Side chains at the interface of a minibinder and a PPM-type phosphatase

The target is a PPM-type phosphatase domain-containing protein from Acidobacteriota, and the sequence shown may be one domain of it. The site consists mostly of loops, which present exposed backbone alongside nonpolar and charged side chains.

Target sequence: MLTAHGVTHTGHVRKTNEDTLLVDLDLGLFLVADGMGGHTAGEVAAQLAVDTIQAFVARSQDGDNCTWPFGIDPDSSLAANRLRSAVQLANRRVFRASDSRDEYTGMGSTVVAVLVEDDRMAFAGVGDSRIYAYTEAGFSQLTTDDSWVATVLARDPEVDQTTLATHPMRHVLTNAIGAREETEVEVGERTFAVGDVLLLCSDGLYGGLDDETLAGVMGSMGSGTQVEGAVEQLLGAALDQGGKDNITALLMRRTV

The binder has 63 residues and three helices, and starts as: MKATLFVAAYQDALAEGDFSPDEKERILEKQYQKNRKKTDDPEDLQEIKDVYEWLLEEIRKNR

Backbone model:
């Protein structure tokens, strides 16, 4: 059985909330999207991405005649192929919407997604929203940030991270939904066992909290019913650190 | 997501494209002007400017 709860909050500083989330227990689909673009365009981009992914996943589960507009990888599960196609379709739709009106020019969104099928899951990320896991193996980040900072660290792991924290490029993404007509998305697959905890979040959550805090809250979840309290604890901690950006957190767990 | 509005310009023109330095500057300038229109917030405008200036300097180093 899956338990999940998500919250989104404008924060203390921003005037609008351009984040969105989805908890769809019937589809086994869980999404966080962080919209960008100003003048509410980011809200449009994020919502269009989420709606497109949900609609494609729902439609693709109707029998053997699913259309695969971006092809199929026979070495991946159906869930992974559904998620890959859903994210690629969302990218194309946000891109075309952004190209149709000057006020939407440059709009886009991040997305992180989990699609659960039986005891397994497919997951994906575009942008710098994140999926974390807490399992018997401990705390880890499942997604790789599509950010300029991440590219610098990959080429030179010894670079001074305090310099990167104040760099002019520190917020620049290298990929986002809607940024280009086509995008490549890598979809991971793994077991999602009883007792495993996932956190999907935007940068407004993790930007003000360290890994020890995230792992502490995720690890404190026993088997049972505390997912709502854990999400509210994370939100409160991020708000206490200033709440400078929109904050979105979605926790999910497999229970017996 | 203030300065992240440069994503398309960064990916296509500055990191991946086969553009001359003059073409890269033109694409970057066009994106900069678009991003400035999207906000009245002085901090956003400063971040957009800082990203633009840093990228422009990178293009000029490779002339």
């Amino acid at each position: 059985m899956l338990t999940a709860h998500g919250v989104t909050h404008t924060g203390h500083v921003r005037k609008t909330n351009e984040d969105t989330l989805l908890v769809d227990l019937d589809l086994g689909l869980f999404l966080v999207a962080d919209g960008m673009g100003g003048h509410t365009a980011g809200e449009v981009a994020a919502q269009l991405a989420v709606d497109t992914i949900q609609a494609f996943v729902a439609r693709s589960q109707d029998g053997d005649n699913c259309t695969w507009p971006f092809g199929i990888d026979p070495d991946s599960s159906l869930a992974a192929n559904r998620l890959r196609s859903a994210v690629q379709l969302a990218n194309r739709r946000v891109f075309r919407a952004s190209d149709s009106r000057d006020e939407y020019t440059g709009m886009g969104s991040t997305v992180v997604a989990v699609l659960v099928e039986d005891d397994r899951m497919a997951f994906a990320g575009v942008g710098d929203s994140r999926i974390y896991a807490y399992t018997e193996a401990g705390f880890s980040q499942l997604t790789t940030d599509d950010s300029w900072v991440a590219t610098v660290l990959a080429r030179d792991p010894e670079v001074d991270q305090t310099t990167l924290a104040t760099h002019p490029m520190r917020h620049v993404l290298t990929n986002a939904i809607g940024a280009r007509e086509e995008t490549e998305v890598e979809v991971g697959e793994r077991t999602f066992a009883v007792g495993d905890v996932l956190l999907l979040c935007s940068d407004g959550l993790y930007g003000g909290l360290d890994d020890e805090t995230l792992a502490g809250v995720m690890g404190s979840m026993g088997s049972g019913t505390q997912v709502e309290g854990a999400v509210e604890q994370l939100l409160g901690a991020a708000l206490d650190q200033g709440g400078k950006d929109n904050i979105t957190a979605l926790l999910m767990r497999r229970t017996v | 997501m203030k300065a992240t509005l440069f994503v398309a310009a960064y990916q296509d023109a500055l990191a991946e494209g086969d553009f001359s330095p003059d073409e890269k500057e033109r694409i970057l300038e066009k994106q900069y002007q678009k991003n400035r229109k999207k906000t009245d917030d002085p901090e956003d405008l400063q971040e957009i400017k800082d990203v633009y200036e840093w990228l422009l300097e990178e293009i000029r180093k490779n002339r």

All structures and binding effects described here are inferred by computation, and none is measured. Each step makes one or more swaps in the binder and is compared with the template, meaning the best design so far.

1. The swaps are T to V at position 4, L to Q at position 5 and A to F at position 8. Together they are predicted to be harmless, with no clear gain, so the start remains the template. F8 spreads over target L173 to N175, A179 and R180, while Q5 trades target M36 for a hydrogen bond to the G106 backbone. The binder shifts and its Q11 loses a hydrogen bond, so gains and losses may cancel.

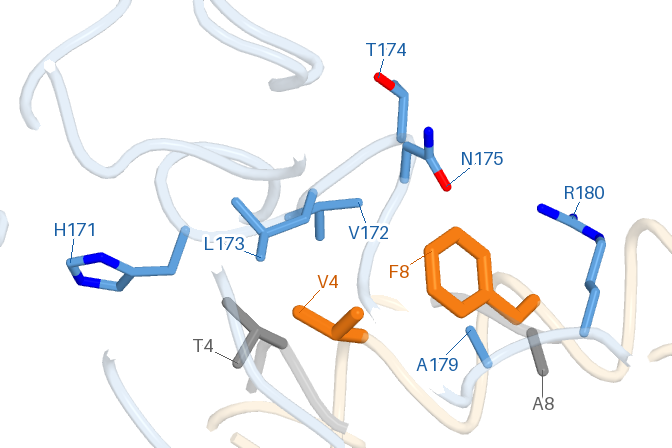
A to F at position 8 and T to V at position 4 near target L173, N175 and R180, with old side chains gray, new ones orange and target residues blue. Throughout, dashed lines are the polar contacts of just the one model drawn; the text goes by what most predictions agree on, which may be fewer bonds.

2. With M to R at position 1, the design ranks far better. In the binder's N-terminal loop, methionine simply rests against target M36. Arginine keeps that contact, adds target L173 and a backbone hydrogen bond with H171, and forms salt bridges with D34, D128 and D203. Placing a positive charge in this acidic cluster probably explains the gain. This variant becomes the template.

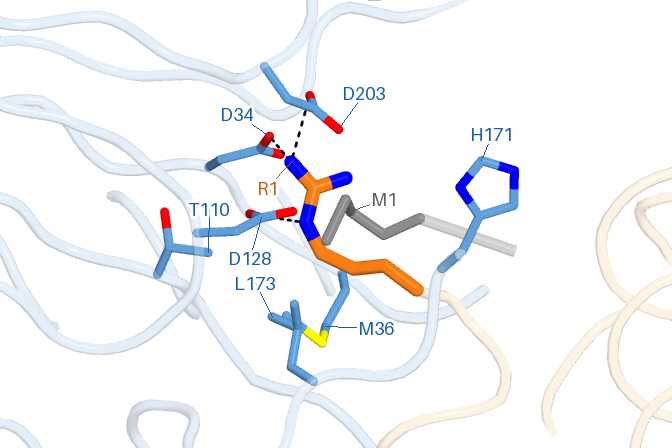
M to R at position 1, with target D34, M36, D128 and D203.

3. Swapping K to Y at position 37, in helix 2, leaves the ranking about level. The lysine only grazes target H39 and the tyrosine finds no lasting partner, so little seems to be at stake. The template stays.

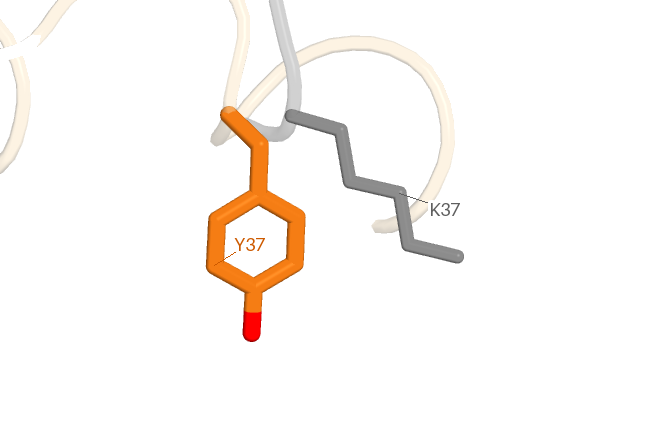
K to Y at position 37, with no target residue near enough to draw.

4. T to W at position 4, in helix 1, is predicted to be very harmful. Threonine fits against target M36 and L173 and hydrogen-bonds to the L173 backbone. Tryptophan reaches target A176 and A179 but loses that bond, and the binder moves, taking its R1 off L173. The ring is probably too bulky here.

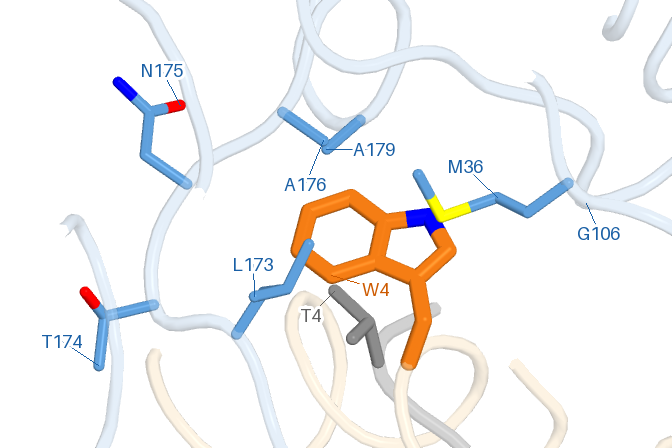
T to W at position 4, with target M36, L173, A176 and A179.

5. The variant with E to A at position 47, in helix 3, is inferior by the score. Glutamate only brushes target H171, and alanine makes no stable contact. Elsewhere, binder K2 loses its salt bridge to target E18, and binder K38 leaves target G106. The contacts at position 47 itself do not explain the decline.

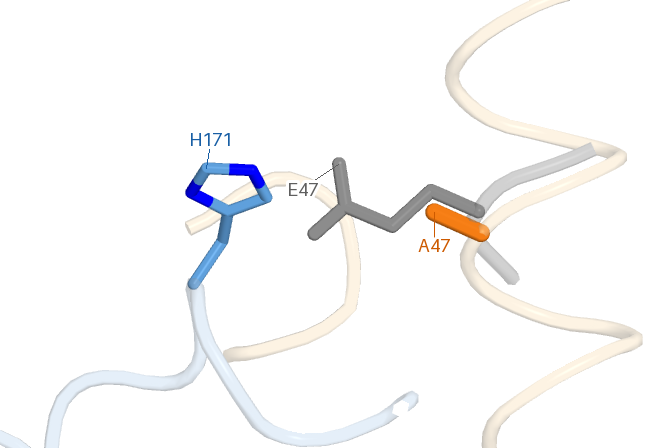
E to A at position 47, beside target H171.

6. D to A at position 40, in the loop after helix 2, is predicted to be harmless, though it earns no place in the template. Both side chains merely skim target H39, which suggests that the charge contributes little.

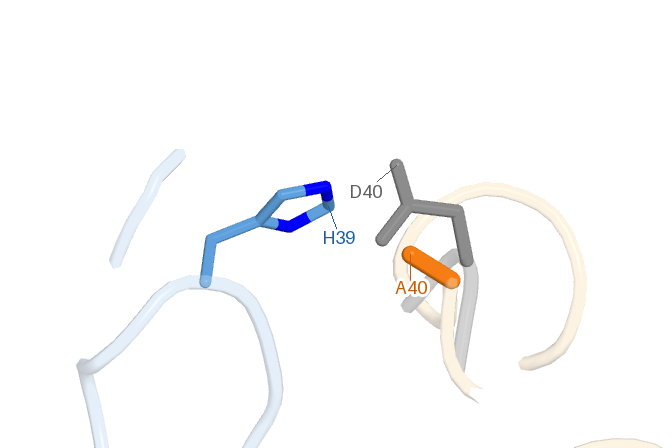
D to A at position 40, beside target H39.

7. This step combines R to E at position 1, K to D at position 2 and W to K at position 54. The modelled interface deteriorates sharply, and the binder can no longer be placed reliably. In the template, R1 and K2 pair with target carboxylates, while W54 lies against target W148, H167, P168 and M169. Charge repulsion and lost nonpolar packing are both plausible causes, but cannot be separated.

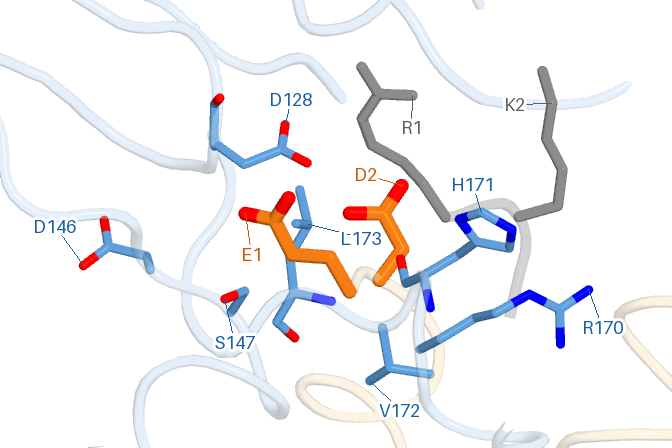
R to E at position 1 and K to D at position 2, overlaid on the template's pose near target D128, D146 and H171.

8. With K to Y at position 2, D to H at position 40 and W to V at position 54, the design ranks far worse. Y2 exchanges the salt bridge to target E18 for contacts with G37 and G38, and binder H40 has no steady partner. Valine still meets target H167 to M169, but loses W148 and the hydrogen bond to H167. The missing indole is a likely cause, although it is not tested alone.

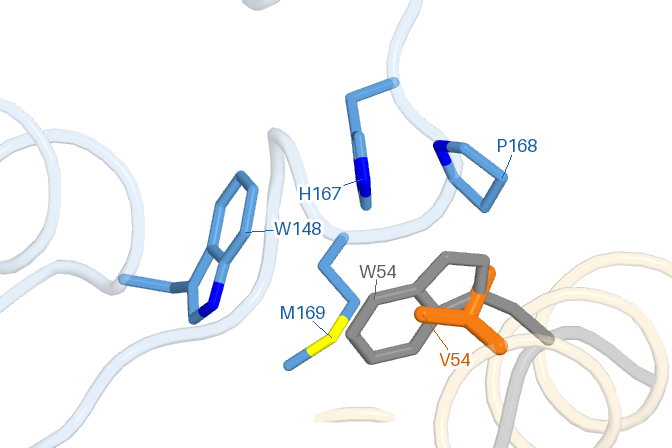
W to V at position 54, with target W148, H167, P168 and M169.

9. K to N at position 2, D to N at position 40 and E to S at position 47 are together about equal to the template by the score, and are not kept. N2 gives up the salt bridge to target E18, which therefore looks dispensable, and N40 stays marginal. S47 makes no lasting contact, just like the alanine of step 5, so the contacts leave their different outcomes unexplained.

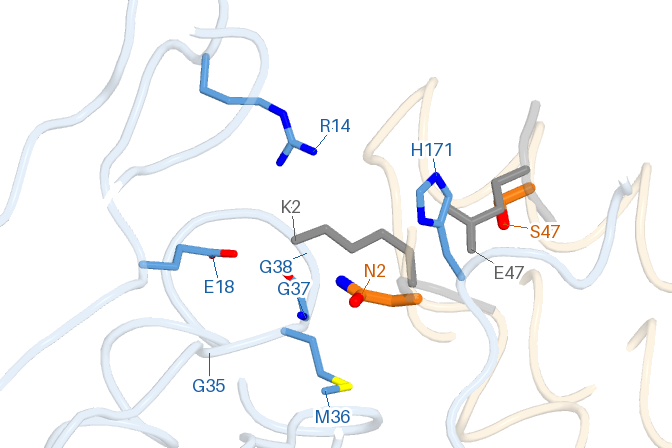
K to N at position 2 and E to S at position 47, with target R14, E18, G37 and H171.

10. The set of K to S at position 2, T to L at position 4 and K to H at position 38 is predicted to be strongly harmful. S2 disengages, while H38 keeps target T105 and moves its backbone hydrogen bond from target H39 to G38. Leucine touches target M36, V172 and L173 but lacks threonine's hydrogen bond, and binder R1 again leaves L173. The parallel with step 4 suggests crowding at position 4, though the other swaps may contribute.

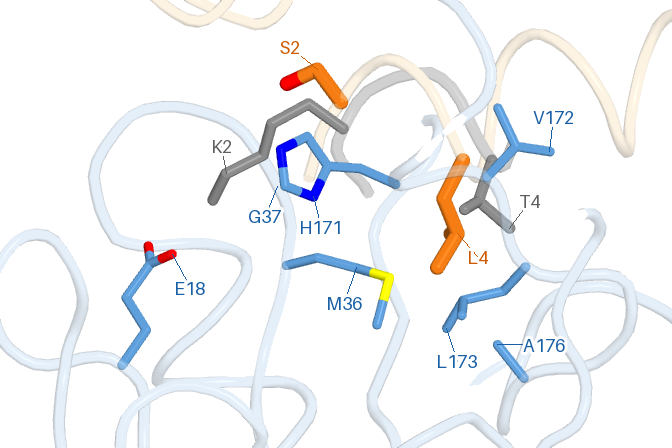
T to L at position 4 and K to S at position 2, with target E18, M36, V172 and L173.

11. After K to H at position 37, the design ranks about the same, and the template is retained. Lysine's faint contact with target H39 disappears and histidine forms nothing in its place. As in step 3, the position appears peripheral.

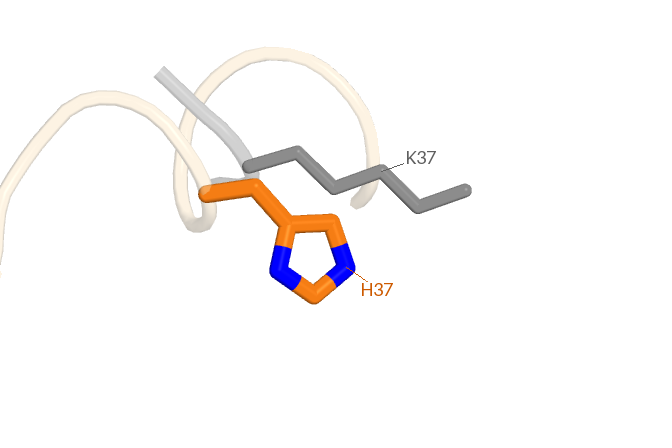
K to H at position 37, with no target residue within drawing range.

12. Helix 1 receives L to F at position 5, A to E at position 8 and D to N at position 12. The result is far inferior by the score. Leucine's packing against target G106, M107 and A179 gives way to glancing contacts, E8 finds no partner, and N12 loses the salt bridge to target R180. The binder shifts, and its R1 parts from target D34, M36 and D128. Some of the cost may therefore arise away from the swapped positions.

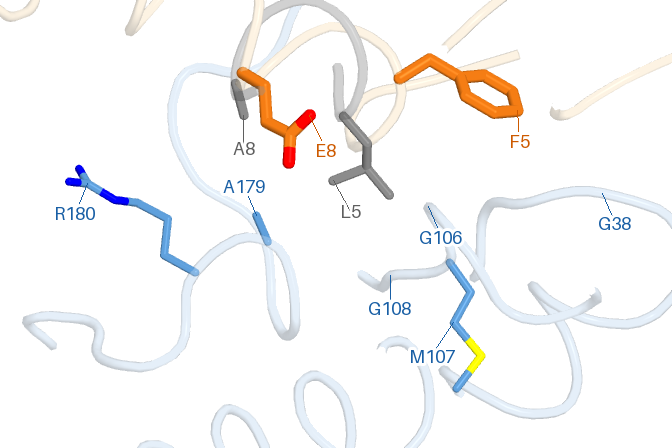
L to F at position 5 and A to E at position 8, with target G106, M107, A179 and R180.

13. This step combines R to F at position 1, Q to E at position 11 and N to E at position 62. The modelled interface improves, and all three enter the template. In a shifted pose, F1 forgoes arginine's salt bridges and lies against target M36, G106, M107, G108 and A176, a largely nonpolar surface suited to a flat ring. E11 turns a slight contact with target R180 into a salt bridge, while position 62 stays off the interface. Either new interaction, or both, could account for the gain.

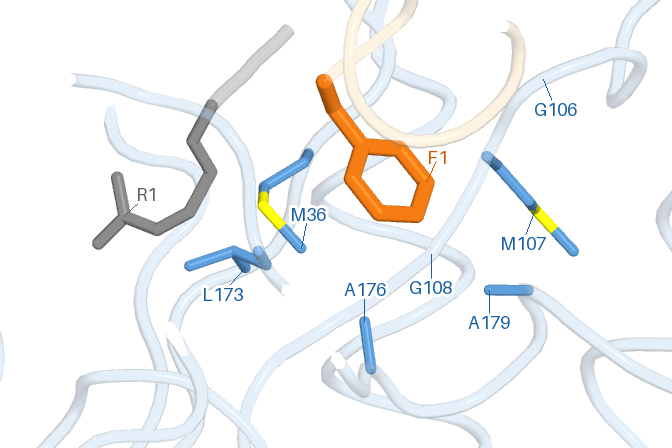
R to F at position 1, with target M36, G106, M107, G108 and A176.

14. F to M at position 1, D to E at position 12 and E to H at position 47 give a design that ranks far worse than the new template. Methionine touches target M36 and L173 but misses G106 to G108 and A176. E12 loses the salt bridge to target R180 despite keeping its charge, a sign that length may matter too. H47 only brushes target H171, where glutamate packs in the template. No single swap can be assigned the loss.

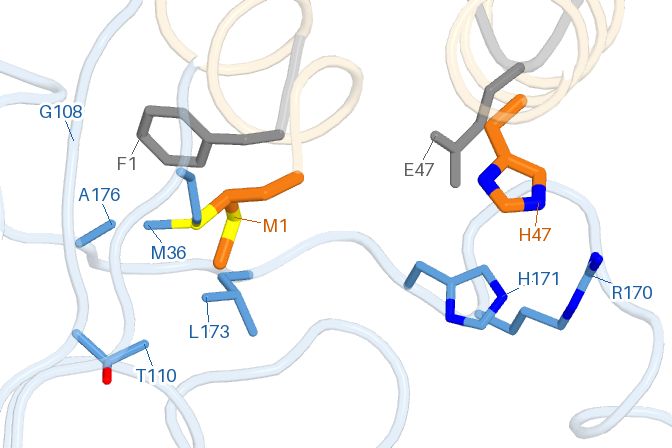
F to M at position 1 and E to H at position 47, with target M36, R170, H171 and L173.

15. On swapping V to Y at position 51, in helix 3, the modelled interface deteriorates greatly. Tyrosine keeps valine's contact with target M169 and adds V172, but the binder moves and its F1 loses target G106 and M107. The larger side chain seems to gain local contact at the expense of the fit elsewhere.

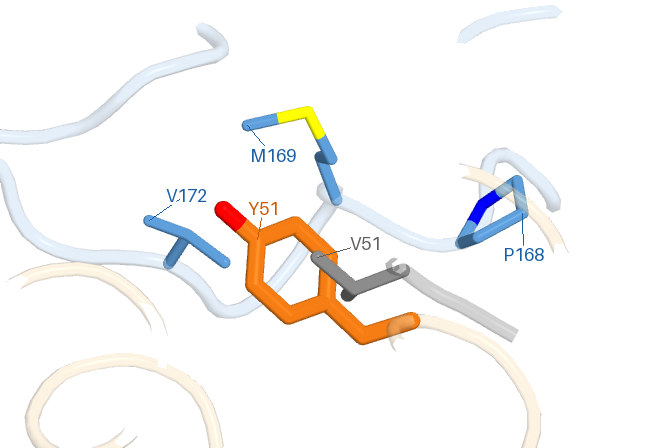
V to Y at position 51, with target P168, M169 and V172.

16. Together, F to M at position 1, L to Q at position 5 and D to N at position 12 are predicted to be harmful. The pose changes, and methionine again misses much of the surface that phenylalanine covers. Q5 hydrogen-bonds to the target G106 backbone but leaves A179, and N12 holds target R180 by a hydrogen bond in place of a salt bridge. These new bonds apparently do not repay the losses.

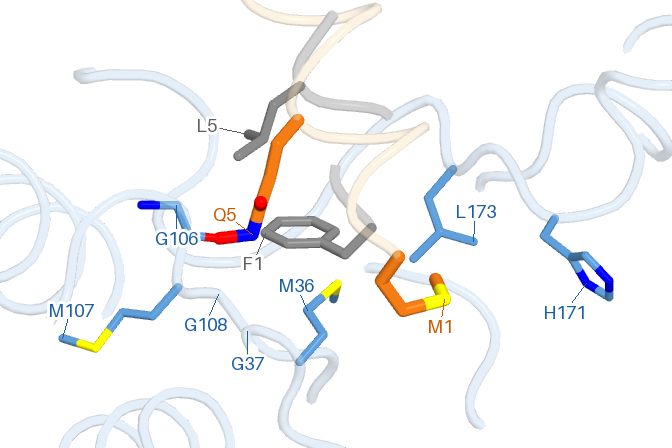
F to M at position 1 and L to Q at position 5, with target M36, G106, M107 and L173.

17. A design with A to Y at position 3, A to W at position 8 and W to D at position 54 is much inferior by the score. Where the alanines hardly reach the target, Y3 meets its H171 and V172, and W8 covers its L173 to N175, A179 and R180. However, D54 retains only target P168, and binder E11 loses its salt bridge to R180. Removing W54 may outweigh the added contacts, or the new rings may themselves be disruptive.

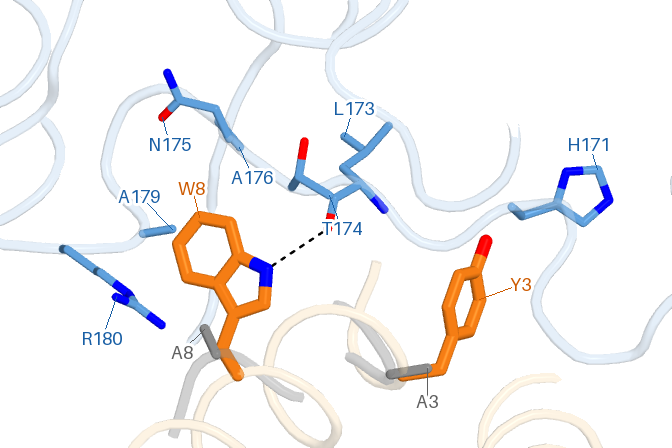
A to W at position 8 and A to Y at position 3, with target H171, L173, N175 and R180.

The best design overall comes from step 13 and ranks far better than the start. It differs by F1, E11 and E62, and its interface is predicted with confidence.

Final sequence: FKATLFVAAYEDALAEGDFSPDEKERILEKQYQKNRKKTDDPEDLQEIKDVYEWLLEEIRKER

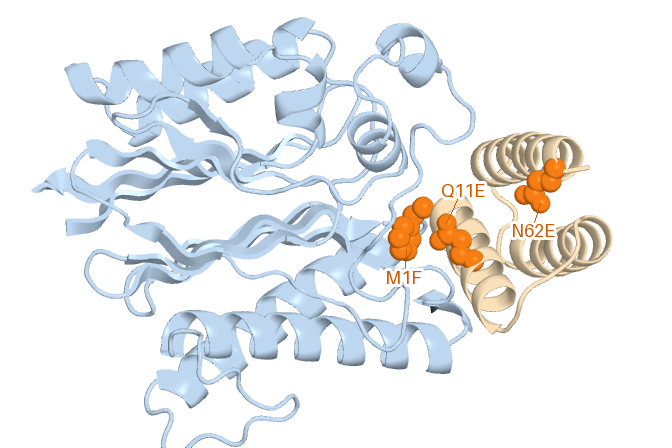
The whole final complex, with the target pale blue, the binder pale orange and the side chains that differ from the start as orange spheres.

The predictions favor a binder whose position 1 does more than methionine can: either arginine, reaching the target's aspartate cluster, or phenylalanine, lying against target M36 and G106 to G108. The top design pairs phenylalanine with acidic E11 and D12, both bridging to target R180. Along helix 1, it also keeps a small, hydrogen-bonding threonine at position 4 for the target L173 backbone, and leucine at position 5 for target G106 and A179. On helix 3, the favored residues are a compact valine at position 51 against target M169 and a broad tryptophan at position 54 across target W148 and H167 to M169. Glutamate is the safer choice at position 47, while positions 37 and 40 tolerate the single swaps tried.

The predictions argue most directly against bulky rings at binder positions 4 and 51. On the less certain evidence of combined swaps, they also disfavor an acidic N-terminus and the replacement of D12 or W54. Extra contacts appear to be worth little if they pull the binder's other side chains off their partners.